Q: The target is subunit F of the archaeal A1A0-type ATP synthase: MRIIAIGSRVFVTSFQLAGVKGVKVESSAEALAEINKMGDTSDVGLVLLSDDIGKEIRTQLTTLRAKRPIPLIFELPSPGSKKEKVDYRALLKQILGV

The starting antibody Fv, numbered sequentially along each chain with H: marking heavy and L: light, is: VH: QVQLQESGPGLVKPSETLSLTCTVSGFPISSYEWHWVRQAPGKGLEWLGVIYKSGNPKYNTPFTSRLTISVDTSKNQFSLKLSSVTAADTAVYYCARVAKLTPDHWGQGTLVTVSS VL: EIVLTQSPDFQSVTPKEKVTITCRASQSVVDYLHWYQQKPDQSPKLLIKHADTLESGIPSRFSGSGSGTDFTLTINSLEAEDAATYYCQQNDGFSVTFGQGTKLEIK

Predicted structure:
């Protein structure tokens, strides 16, 4: 079961250092299209989604979560959304329970 | 109040470049996606392209060789340039904002006529 | 490219009647389909977003339904001010397309 990061180039690159595959997107519509392709034959179990994208598609994500338990979709702070640098490796470890 | 206003020359000669600017008030331009849509007289709506929050554009396939969309965040404006125009490019040109996946604000439109 | 085909192209209707306009997509767009109203010499105005969600400030006589490839805009009890051209629009994350339009006139 794979983990995929979806977001800006900076966001997905931050997770490549932790060995997570990234899908760079330019828009919330593109992000949603990528998530919708993940379905019953997908080996993706977890999506790490930049929260600037997540807020634009909140209603659609709520519908998807209700209809599909997998992949799990976790929204994480976008790069530059906080004063201090986001430690994405630490956030990923928290999500995985390790 | 949110307003989008298209501006530019209303008459362009064939083979020249059509140049339009959309001035945005009420929102920071960097927070949204901005689209250009046109409508030839008596015809339907045609999407031209978008400028994303990143500053990267994407163009509808027929226009990829002729269309440039750019943004100037300091003036809160974004622009369209369409090169090598013909009479077929005569249209009303609209700028539009997209938020939450929908075009929710439109400019008034500006007619551009391509004529000798 | 996803093609949106509207039906009918034109309809002349009596006030107070119910009007339905359809939009068919060449491929599934899930529910990412929007409806616009355009009056002569005006910009398009968003009516319905995401197939069935009424935009703020739009009268409740407008409604939308459908998912996948088949979508319907309904005007219950048509008013004279509803004479306009109506468009459906989709965004599949890669391109934006519009239907060809449906013109409504009042008898």
């Amino acid at each position: 079961m794979r983990i995929i990061a979806i977001g800006s180039r900076v966001f997905v690159t931050s997770f490549q250092l932790a060995g997570v595959k990234g899908v760079k997107v330019e828009s919330s519509a593109e992000a949603l299209a990528e998530i919708n392709k993940m379905g019953d034959t997908s080996d993706v179990g977890l999506v790490l989604l930049s929260d600037d994208i997540g807020k634009e598609i909140r209603t659609q994500l709520t519908t998807l979560r209700a209809k599909r338990p997998i992949p799990l979709i976790f929204e994480l702070p976008s790069p530059g959304s906080k004063k201090e640098k986001v430690d994405y490796r630490a956030l990923l470890k928290q999500i995985l329970g390790v | 109040q949110v307003q989008l206003q298209e501006s530019g020359p209303g008459l362009v000669k064939p083979s020249e470049t059509l140049s339009l600017t959309c001035t945005v008030s009420g929102f920071p331009i960097s927070s949204y996606e901005w689209h250009w849509v046109r409508q030839a007289p008596g015809k339907g709506l045609e999407w031209l392209g978008v400028i994303y929050k990143s500053g990267n554009p994407k163009y509808n396939t027929p226009f990829t060789s002729r269309l440039t969309i750019s943004v100037d965040t300091s003036k809160n404006q974004f622009s369209l340039k369409l090169s090598s125009v013909t009479a077929a490019d005569t249209a009303v040109y609209y700028c539009a904002r997209v938020a939450k996946l929908t075009p929710d604000h439109w400019g008034q439109g500006t007619l551009v006529t391509v004529s000798s | 490219e996803i093609v949106l085909t509207q039906s009918p192209d034109f309809q002349s209707v009596t006030p107070k009647e119910k009007v339905t306009i359809t939009c068919r997509a060449s491929q599934s767009v899930v529910d990412y389909l929007h409806w616009y109203q355009q009056k002569p010499d005006q910009s398009p105005k968003l009516l319905i977003k995401h197939a069935d969600t009424l935009e703020s400030g739009i009268p409740s006589r407008f409604s939308g339904s459908g998912s996948g490839t088949d979508f319907t805009l309904t005007i219950n009890s048509l008013e004279a001010e509803d004479a306009a051209t109506y468009y459906c629009q989709q965004n599949d994350g890669f391109s934006v397309t519009f239907g060809q339009g449906t013109k409504l006139e009042i008898k």

A: All structures and binding changes described here are computed predictions rather than experimental observations.

Q: What happens with L:Val30 to Tyr, in CDR-L1?

A: The valine has no lasting contact with the target. The substitution is expected to enhance affinity, and this mutant becomes the baseline. The tyrosine rests against target Asn36, so its longer side chain probably spans a gap that valine cannot.

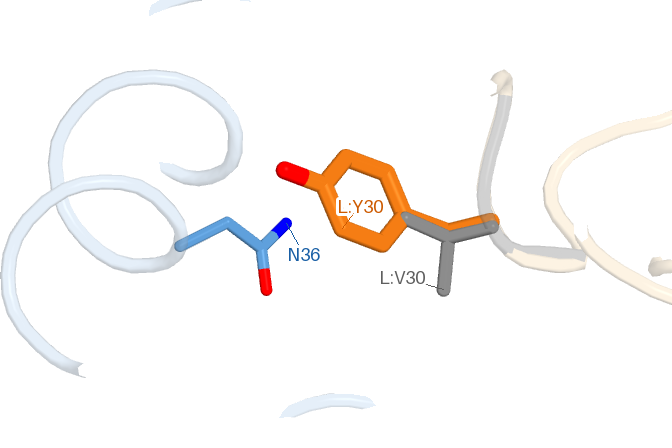
L:Val30 to Tyr near target Asn36, with the old side chain gray, the new one orange and target residues blue. Only one of the repeated predictions is pictured each time, with dashes for its possible hydrogen bonds; some don't hold up in repeat predictions, and the text doesn't count them.

Q: Nearby, L:Tyr32 contacts target Leu32 and Gln60 and hydrogen-bonds to Asn36. What about L:Tyr32 to Phe?

A: Predicted binding is weaker. The ring keeps both packing contacts, but without a hydroxyl it loses the hydrogen bond. A ring this bulky may need that bond to earn its place.

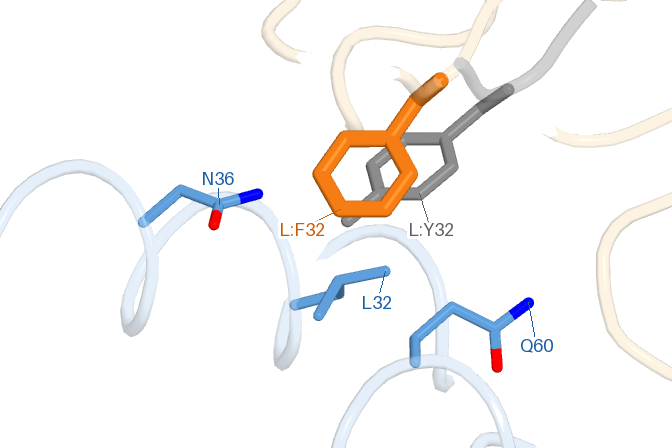
L:Tyr32 to Phe, with target Leu32, Asn36 and Gln60.

Q: And L:Tyr32 to Ile together with L:Phe94 to Lys, where the CDR-L3 phenylalanine only grazes target Glu30?

A: The pair gives a predicted gain and becomes the baseline. L:Ile32 keeps only the contact with target Leu32, while L:Lys94 lies against Glu30. L:Tyr30 adds packing and a hydrogen bond with target Asp40, though H:Asn56 stops packing against Glu26. A positive charge near glutamate may help, as may the new hydrogen bond, but neither substitution can be credited alone.

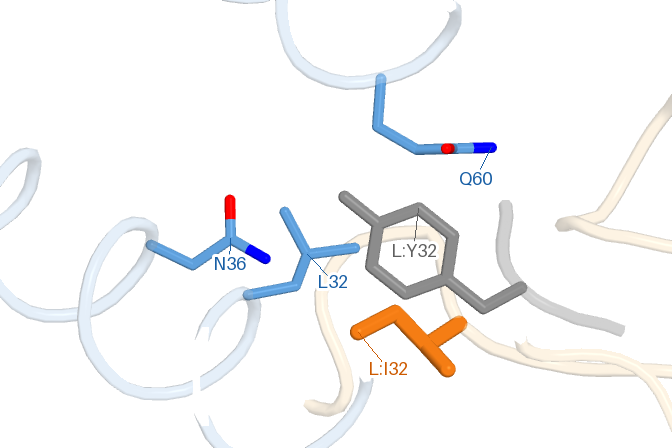
L:Tyr32 to Ile, with target Leu32, Asn36 and Gln60.

Q: How does H:Leu101 to Tyr fare alongside L:Asn91 to Met?

A: The CDR-H3 leucine nestles among target Ser28, Ala29, Ile57 and Gln60, and the CDR-L3 asparagine brushes Ala29. This mutant scores below the baseline. The tyrosine meets target Ala29, Leu32 and Ile57, while the methionine finds no stable partner. H:Lys100 loses its backbone hydrogen bond to target Glu56, and L:Tyr30 its packing against Asp40. The ring may fit less well than leucine, although either change could be responsible.

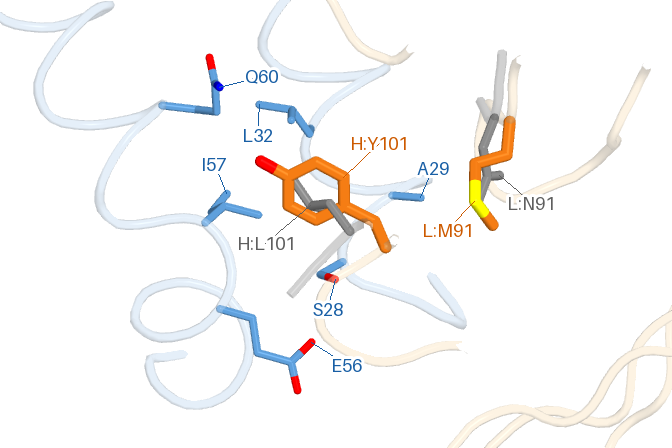
H:Leu101 to Tyr and L:Asn91 to Met, with target Ser28, Ala29, Leu32, Glu56, Ile57 and Gln60.

Q: In CDR-L3, L:Gly93 skims target Ser27, Ala29 and Glu30. What does L:Gly93 to Leu do?

A: It brings a large predicted loss. The leucine presses against target Glu30, but H:Leu101 loses Gln60 and L:Tyr30 loses both interactions with Asp40. Glycine's small size or backbone freedom probably lets the surrounding loops settle onto the target.

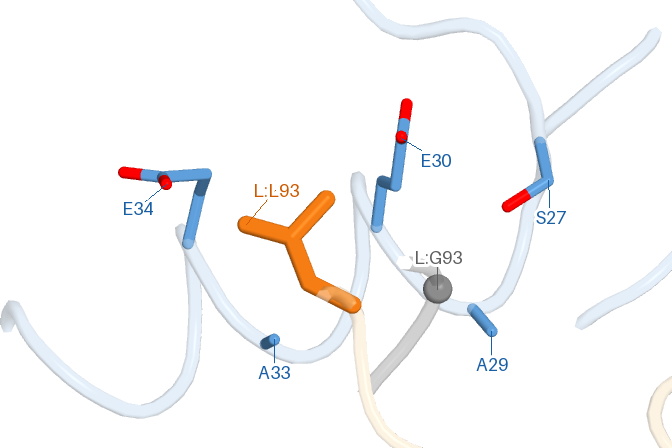
L:Gly93 to Leu, with target Ser27, Ala29, Glu30, Ala33 and Glu34.

Q: What about L:Asn91 to Asp, at that faint contact with target Ala29?

A: Predicted binding is essentially unchanged, and the baseline stays. Aspartate, similar in shape, touches Ala29 just as lightly. L:Lys94 stops packing against target Glu30, at no evident cost.

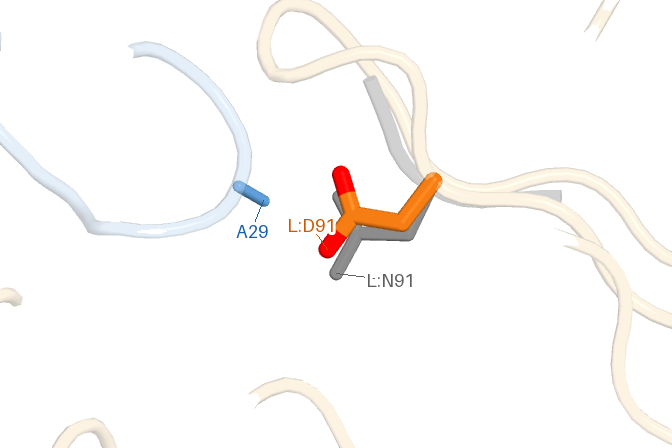
L:Asn91 to Asp, with target Ala29.

Q: L:Ile32 sits against target Leu32. How does L:Ile32 to Ser compare?

A: Predicted binding is stronger, so serine joins L:Tyr30 and L:Lys94 in the baseline. It hardly reaches target Leu32, and the backbone hydrogen bond from H:Lys100 to Glu56 disappears. The contacts do not explain this gain.

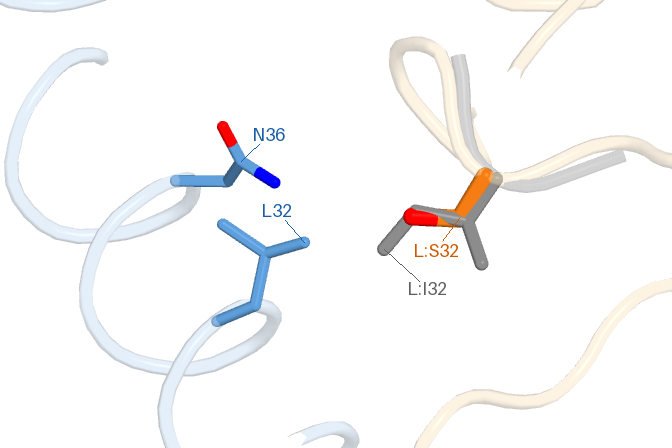
L:Ile32 to Ser, with target Leu32 and Asn36.

Q: What if L:Asn91 to Gly is paired with L:Lys94 to Tyr?

A: The asparagine brushes target Ala29 and the lysine contacts Glu30. Replacing both is expected to reduce affinity. Glycine still grazes Ala29, and tyrosine keeps Glu30 while hydrogen-bonding to target Glu34. H:Tyr52 and the H:Lys100 backbone gain hydrogen bonds to target Glu30 and Glu56, respectively, but L:Tyr30 loses Lys37. Removing a positive charge beside acidic residues may outweigh the added bonds, though the glycine could also contribute.

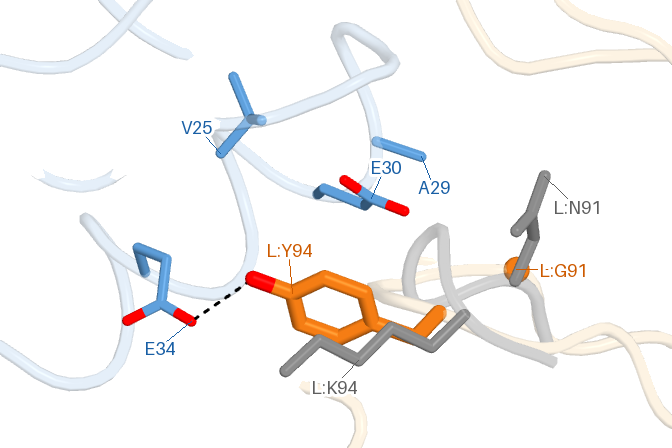
L:Lys94 to Tyr and L:Asn91 to Gly, with target Val25, Ala29, Glu30 and Glu34.

Q: In CDR-H2, H:Ser54 hydrogen-bonds to target Glu26. What comes of H:Ser54 to Asn?

A: The mutant scores about level with the baseline, which keeps serine. Asparagine also bonds to Glu26, suggesting that either small donor serves.

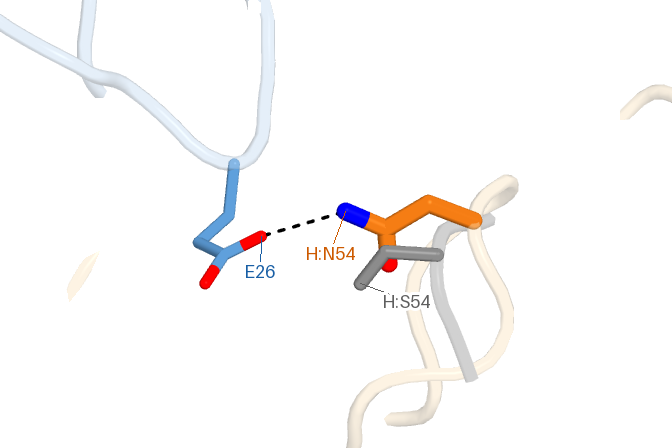
H:Ser54 to Asn, with target Glu26.

Q: In the same loop, H:Tyr52 lies across target Glu26 and Ser27. What about H:Tyr52 to Phe, with L:Gly93 to Ala at the glancing CDR-L3 contact?

A: The result is a predicted loss. Phenylalanine preserves the ring's contacts, and alanine meets target Glu30. H:Lys100 regains its backbone bond to target Glu56, but H:Lys53 loses a salt bridge to that residue, L:Tyr30 loses Lys37 and L:Lys94 loses Glu30. The added methyl may shift the fit, but its effect cannot be separated from the missing hydroxyl's.

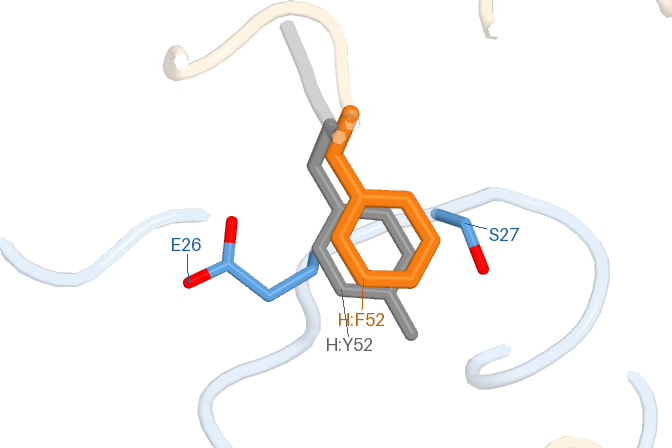
H:Tyr52 to Phe, with target Glu26 and Ser27.

Q: And H:Tyr52 to Val, again with L:Gly93 to Ala?

A: Predicted binding is much weaker than the baseline's. Valine scarcely reaches target Glu26 and Ser27, while alanine contacts Ala29 and Glu30. H:Lys58 gains a salt bridge to target Glu30, but the H:Lys53 bridge, the H:Ser54 hydrogen bond and the L:Lys94 packing all go. Since the previous mutant shares the alanine, the deeper loss points to the value of the ring.

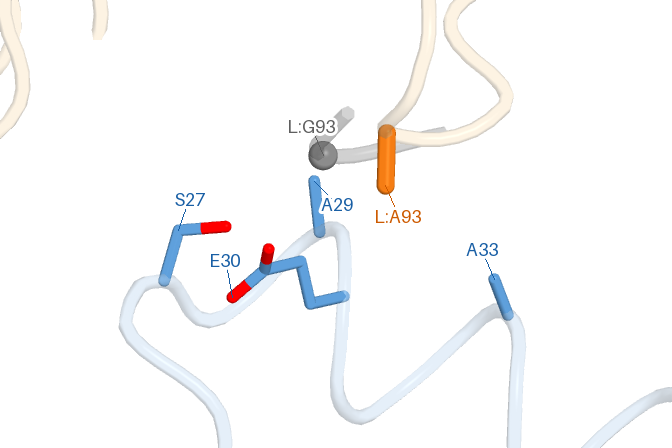
L:Gly93 to Ala, with target Ser27, Ala29, Glu30 and Ala33.

Q: What follows from H:Glu33 to Arg plus L:Tyr30 to Phe?

A: The CDR-H1 glutamate grazes target Ser27, while the tyrosine lies along Asn36, Lys37 and Asp40, hydrogen-bonding to the last. This mutant scores far below the baseline. Its placement on the target is too uncertain to read contacts from, so the charge reversal, the lost hydroxyl or both could be responsible.

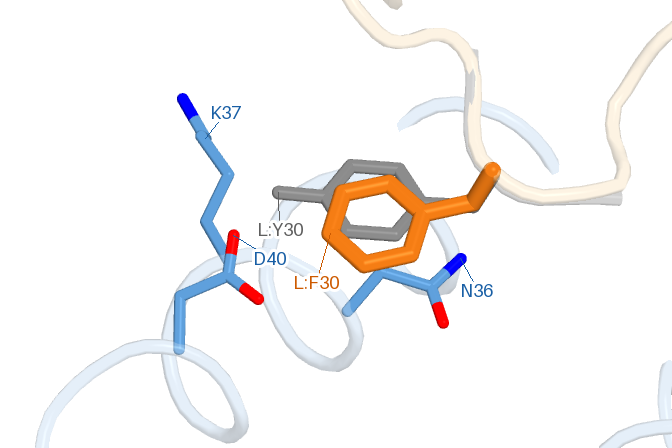
L:Tyr30 to Phe, overlaid on the baseline's pose, with target Asn36, Lys37 and Asp40.

Q: L:Ser32 only brushes target Leu32. What does L:Ser32 to Asp give?

A: It is expected to reduce affinity, despite a new hydrogen bond to target Asn36. Partly shielding a carboxylate from water may cost more than that bond returns.

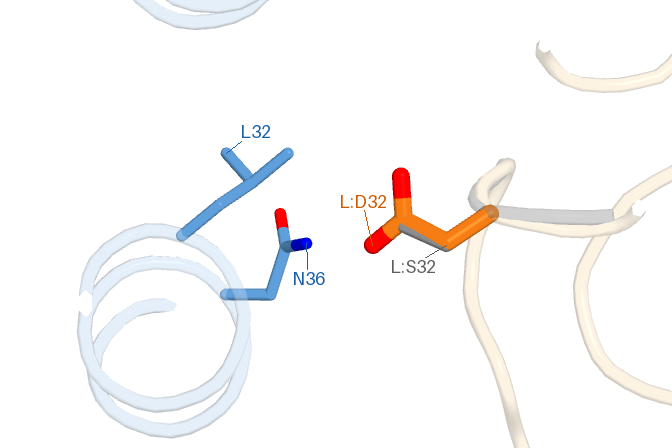
L:Ser32 to Asp, with target Leu32 and Asn36.

Q: And L:Ser32 to Met instead?

A: There is little predicted change, so serine stays. Methionine fits against target Ala29, Leu32 and Ala33, and L:Lys94 forms a salt bridge with Glu30. Extra contact at this position does not appear to be rewarded.

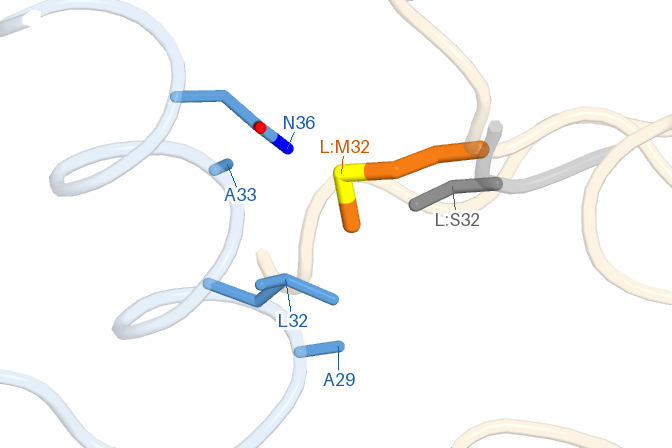
L:Ser32 to Met, with target Ala29, Leu32, Ala33 and Asn36.

Q: In CDR-H3, H:Lys100 now touches target Glu56 only lightly. What about H:Lys100 to Asn?

A: Expected affinity is about the same, and lysine is retained. Asparagine makes an equally faint contact, so the charge here probably contributes little.

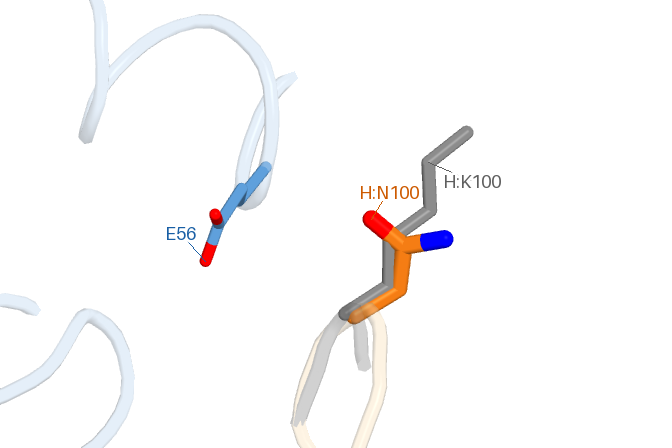
H:Lys100 to Asn, with target Glu56.

Q: How does H:Tyr52 to Glu combine with L:Asn91 to Thr?

A: The tyrosine covers target Glu26 and Ser27, and the asparagine skims Ala29. The predicted loss is large, and no reliable binding arrangement emerges. Trading a ring for a negative charge beside Glu26 is a plausible cause, but threonine's share is unknown.

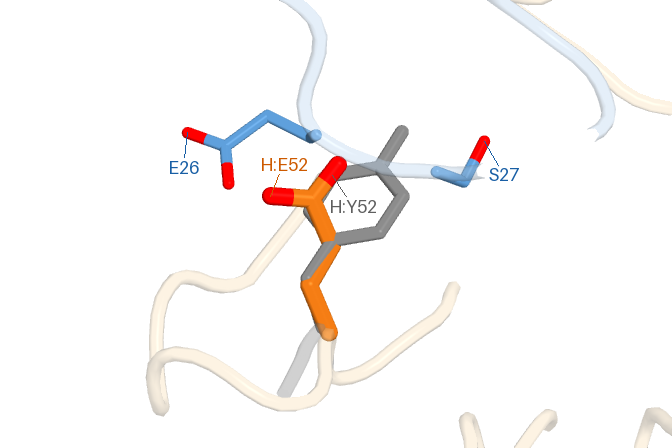
H:Tyr52 to Glu, overlaid on the baseline's pose, with target Glu26 and Ser27.

Q: What about L:Asp31 to Glu with L:Gly93 to Asp?

A: The CDR-L1 aspartate just reaches target Lys67, and the glycine skims Ser27, Ala29 and Glu30. Predicted binding is weaker. L:Glu31 forms a salt bridge with target Lys67 and H:Tyr52 hydrogen-bonds to Glu30, but L:Asp93 holds no consistent contact. Repulsion between that aspartate and Glu30 may outweigh the gains, although the pairing leaves this open.

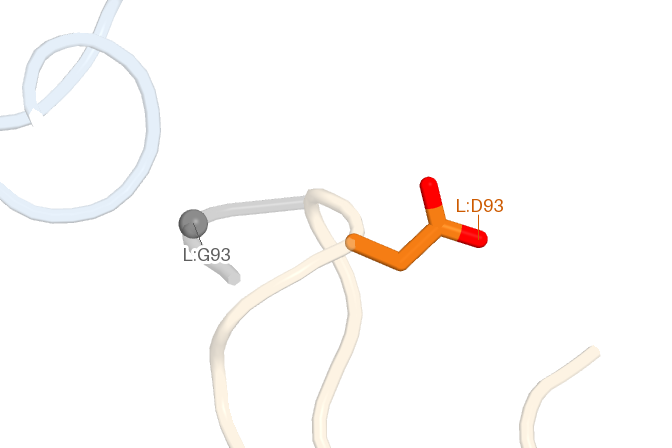
L:Gly93 to Asp, with the baseline overlaid on the mutant's pose and no target residue near enough to draw.

Q: And H:Tyr52 to Arg with H:Asn56 to Thr, both in CDR-H2?

A: Both original residues rest against target Glu26; the tyrosine also meets Ser27, and the asparagine hydrogen-bonds to Glu26. The pair is expected to reduce affinity sharply. Arginine packs and forms a salt bridge with Glu26, but threonine hardly touches it, H:Ser54 loses its hydrogen bond and L:Lys94 loses target Glu30. One charge pair apparently cannot replace the network around Glu26.

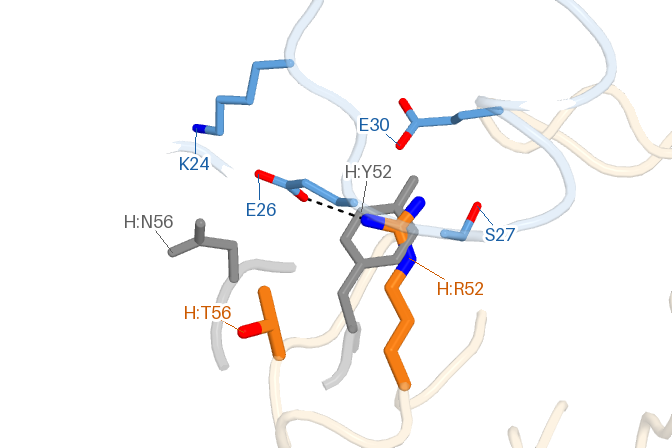
H:Tyr52 to Arg and H:Asn56 to Thr, with target Lys24, Glu26, Ser27 and Glu30.

Q: Which design ranks highest overall?

A: The one carrying L:Val30 to Tyr, L:Tyr32 to Ser and L:Phe94 to Lys. It scores far above the start, with a confidently predicted interface: VH: QVQLQESGPGLVKPSETLSLTCTVSGFPISSYEWHWVRQAPGKGLEWLGVIYKSGNPKYNTPFTSRLTISVDTSKNQFSLKLSSVTAADTAVYYCARVAKLTPDHWGQGTLVTVSS VL: EIVLTQSPDFQSVTPKEKVTITCRASQSVYDSLHWYQQKPDQSPKLLIKHADTLESGIPSRFSGSGSGTDFTLTINSLEAEDAATYYCQQNDGKSVTFGQGTKLEIK

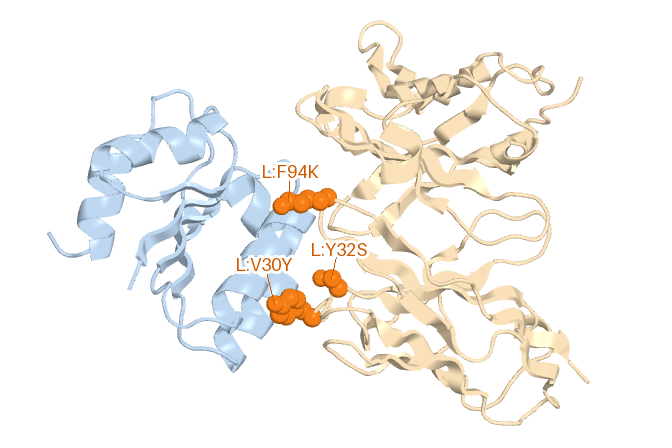
The whole final complex, with the target pale blue, the binder pale orange and side chains that differ from the start as orange spheres.

Q: What does this target want from a binder?

A: The predictions favor an aromatic ring at H:52 and hydrogen-bond donors at H:54 and H:56, all gathered around target Glu26. They favor leucine at H:101 against target Ser28, Ala29, Ile57 and Gln60, and tyrosine at L:30 along the helix bearing Asn36, Lys37 and Asp40. In support, H:Lys53 pairs with target Glu56, L:His50 bonds to Gln60 and L:Lys94 lies against Glu30.

They also favor keeping glycine at L:93, with serine or methionine rather than aspartate at L:32. Mutants that add a side chain at L:93 or remove the ring at H:52 consistently score below the baseline, and a new hydrogen bond or salt bridge does not by itself bring a predicted gain.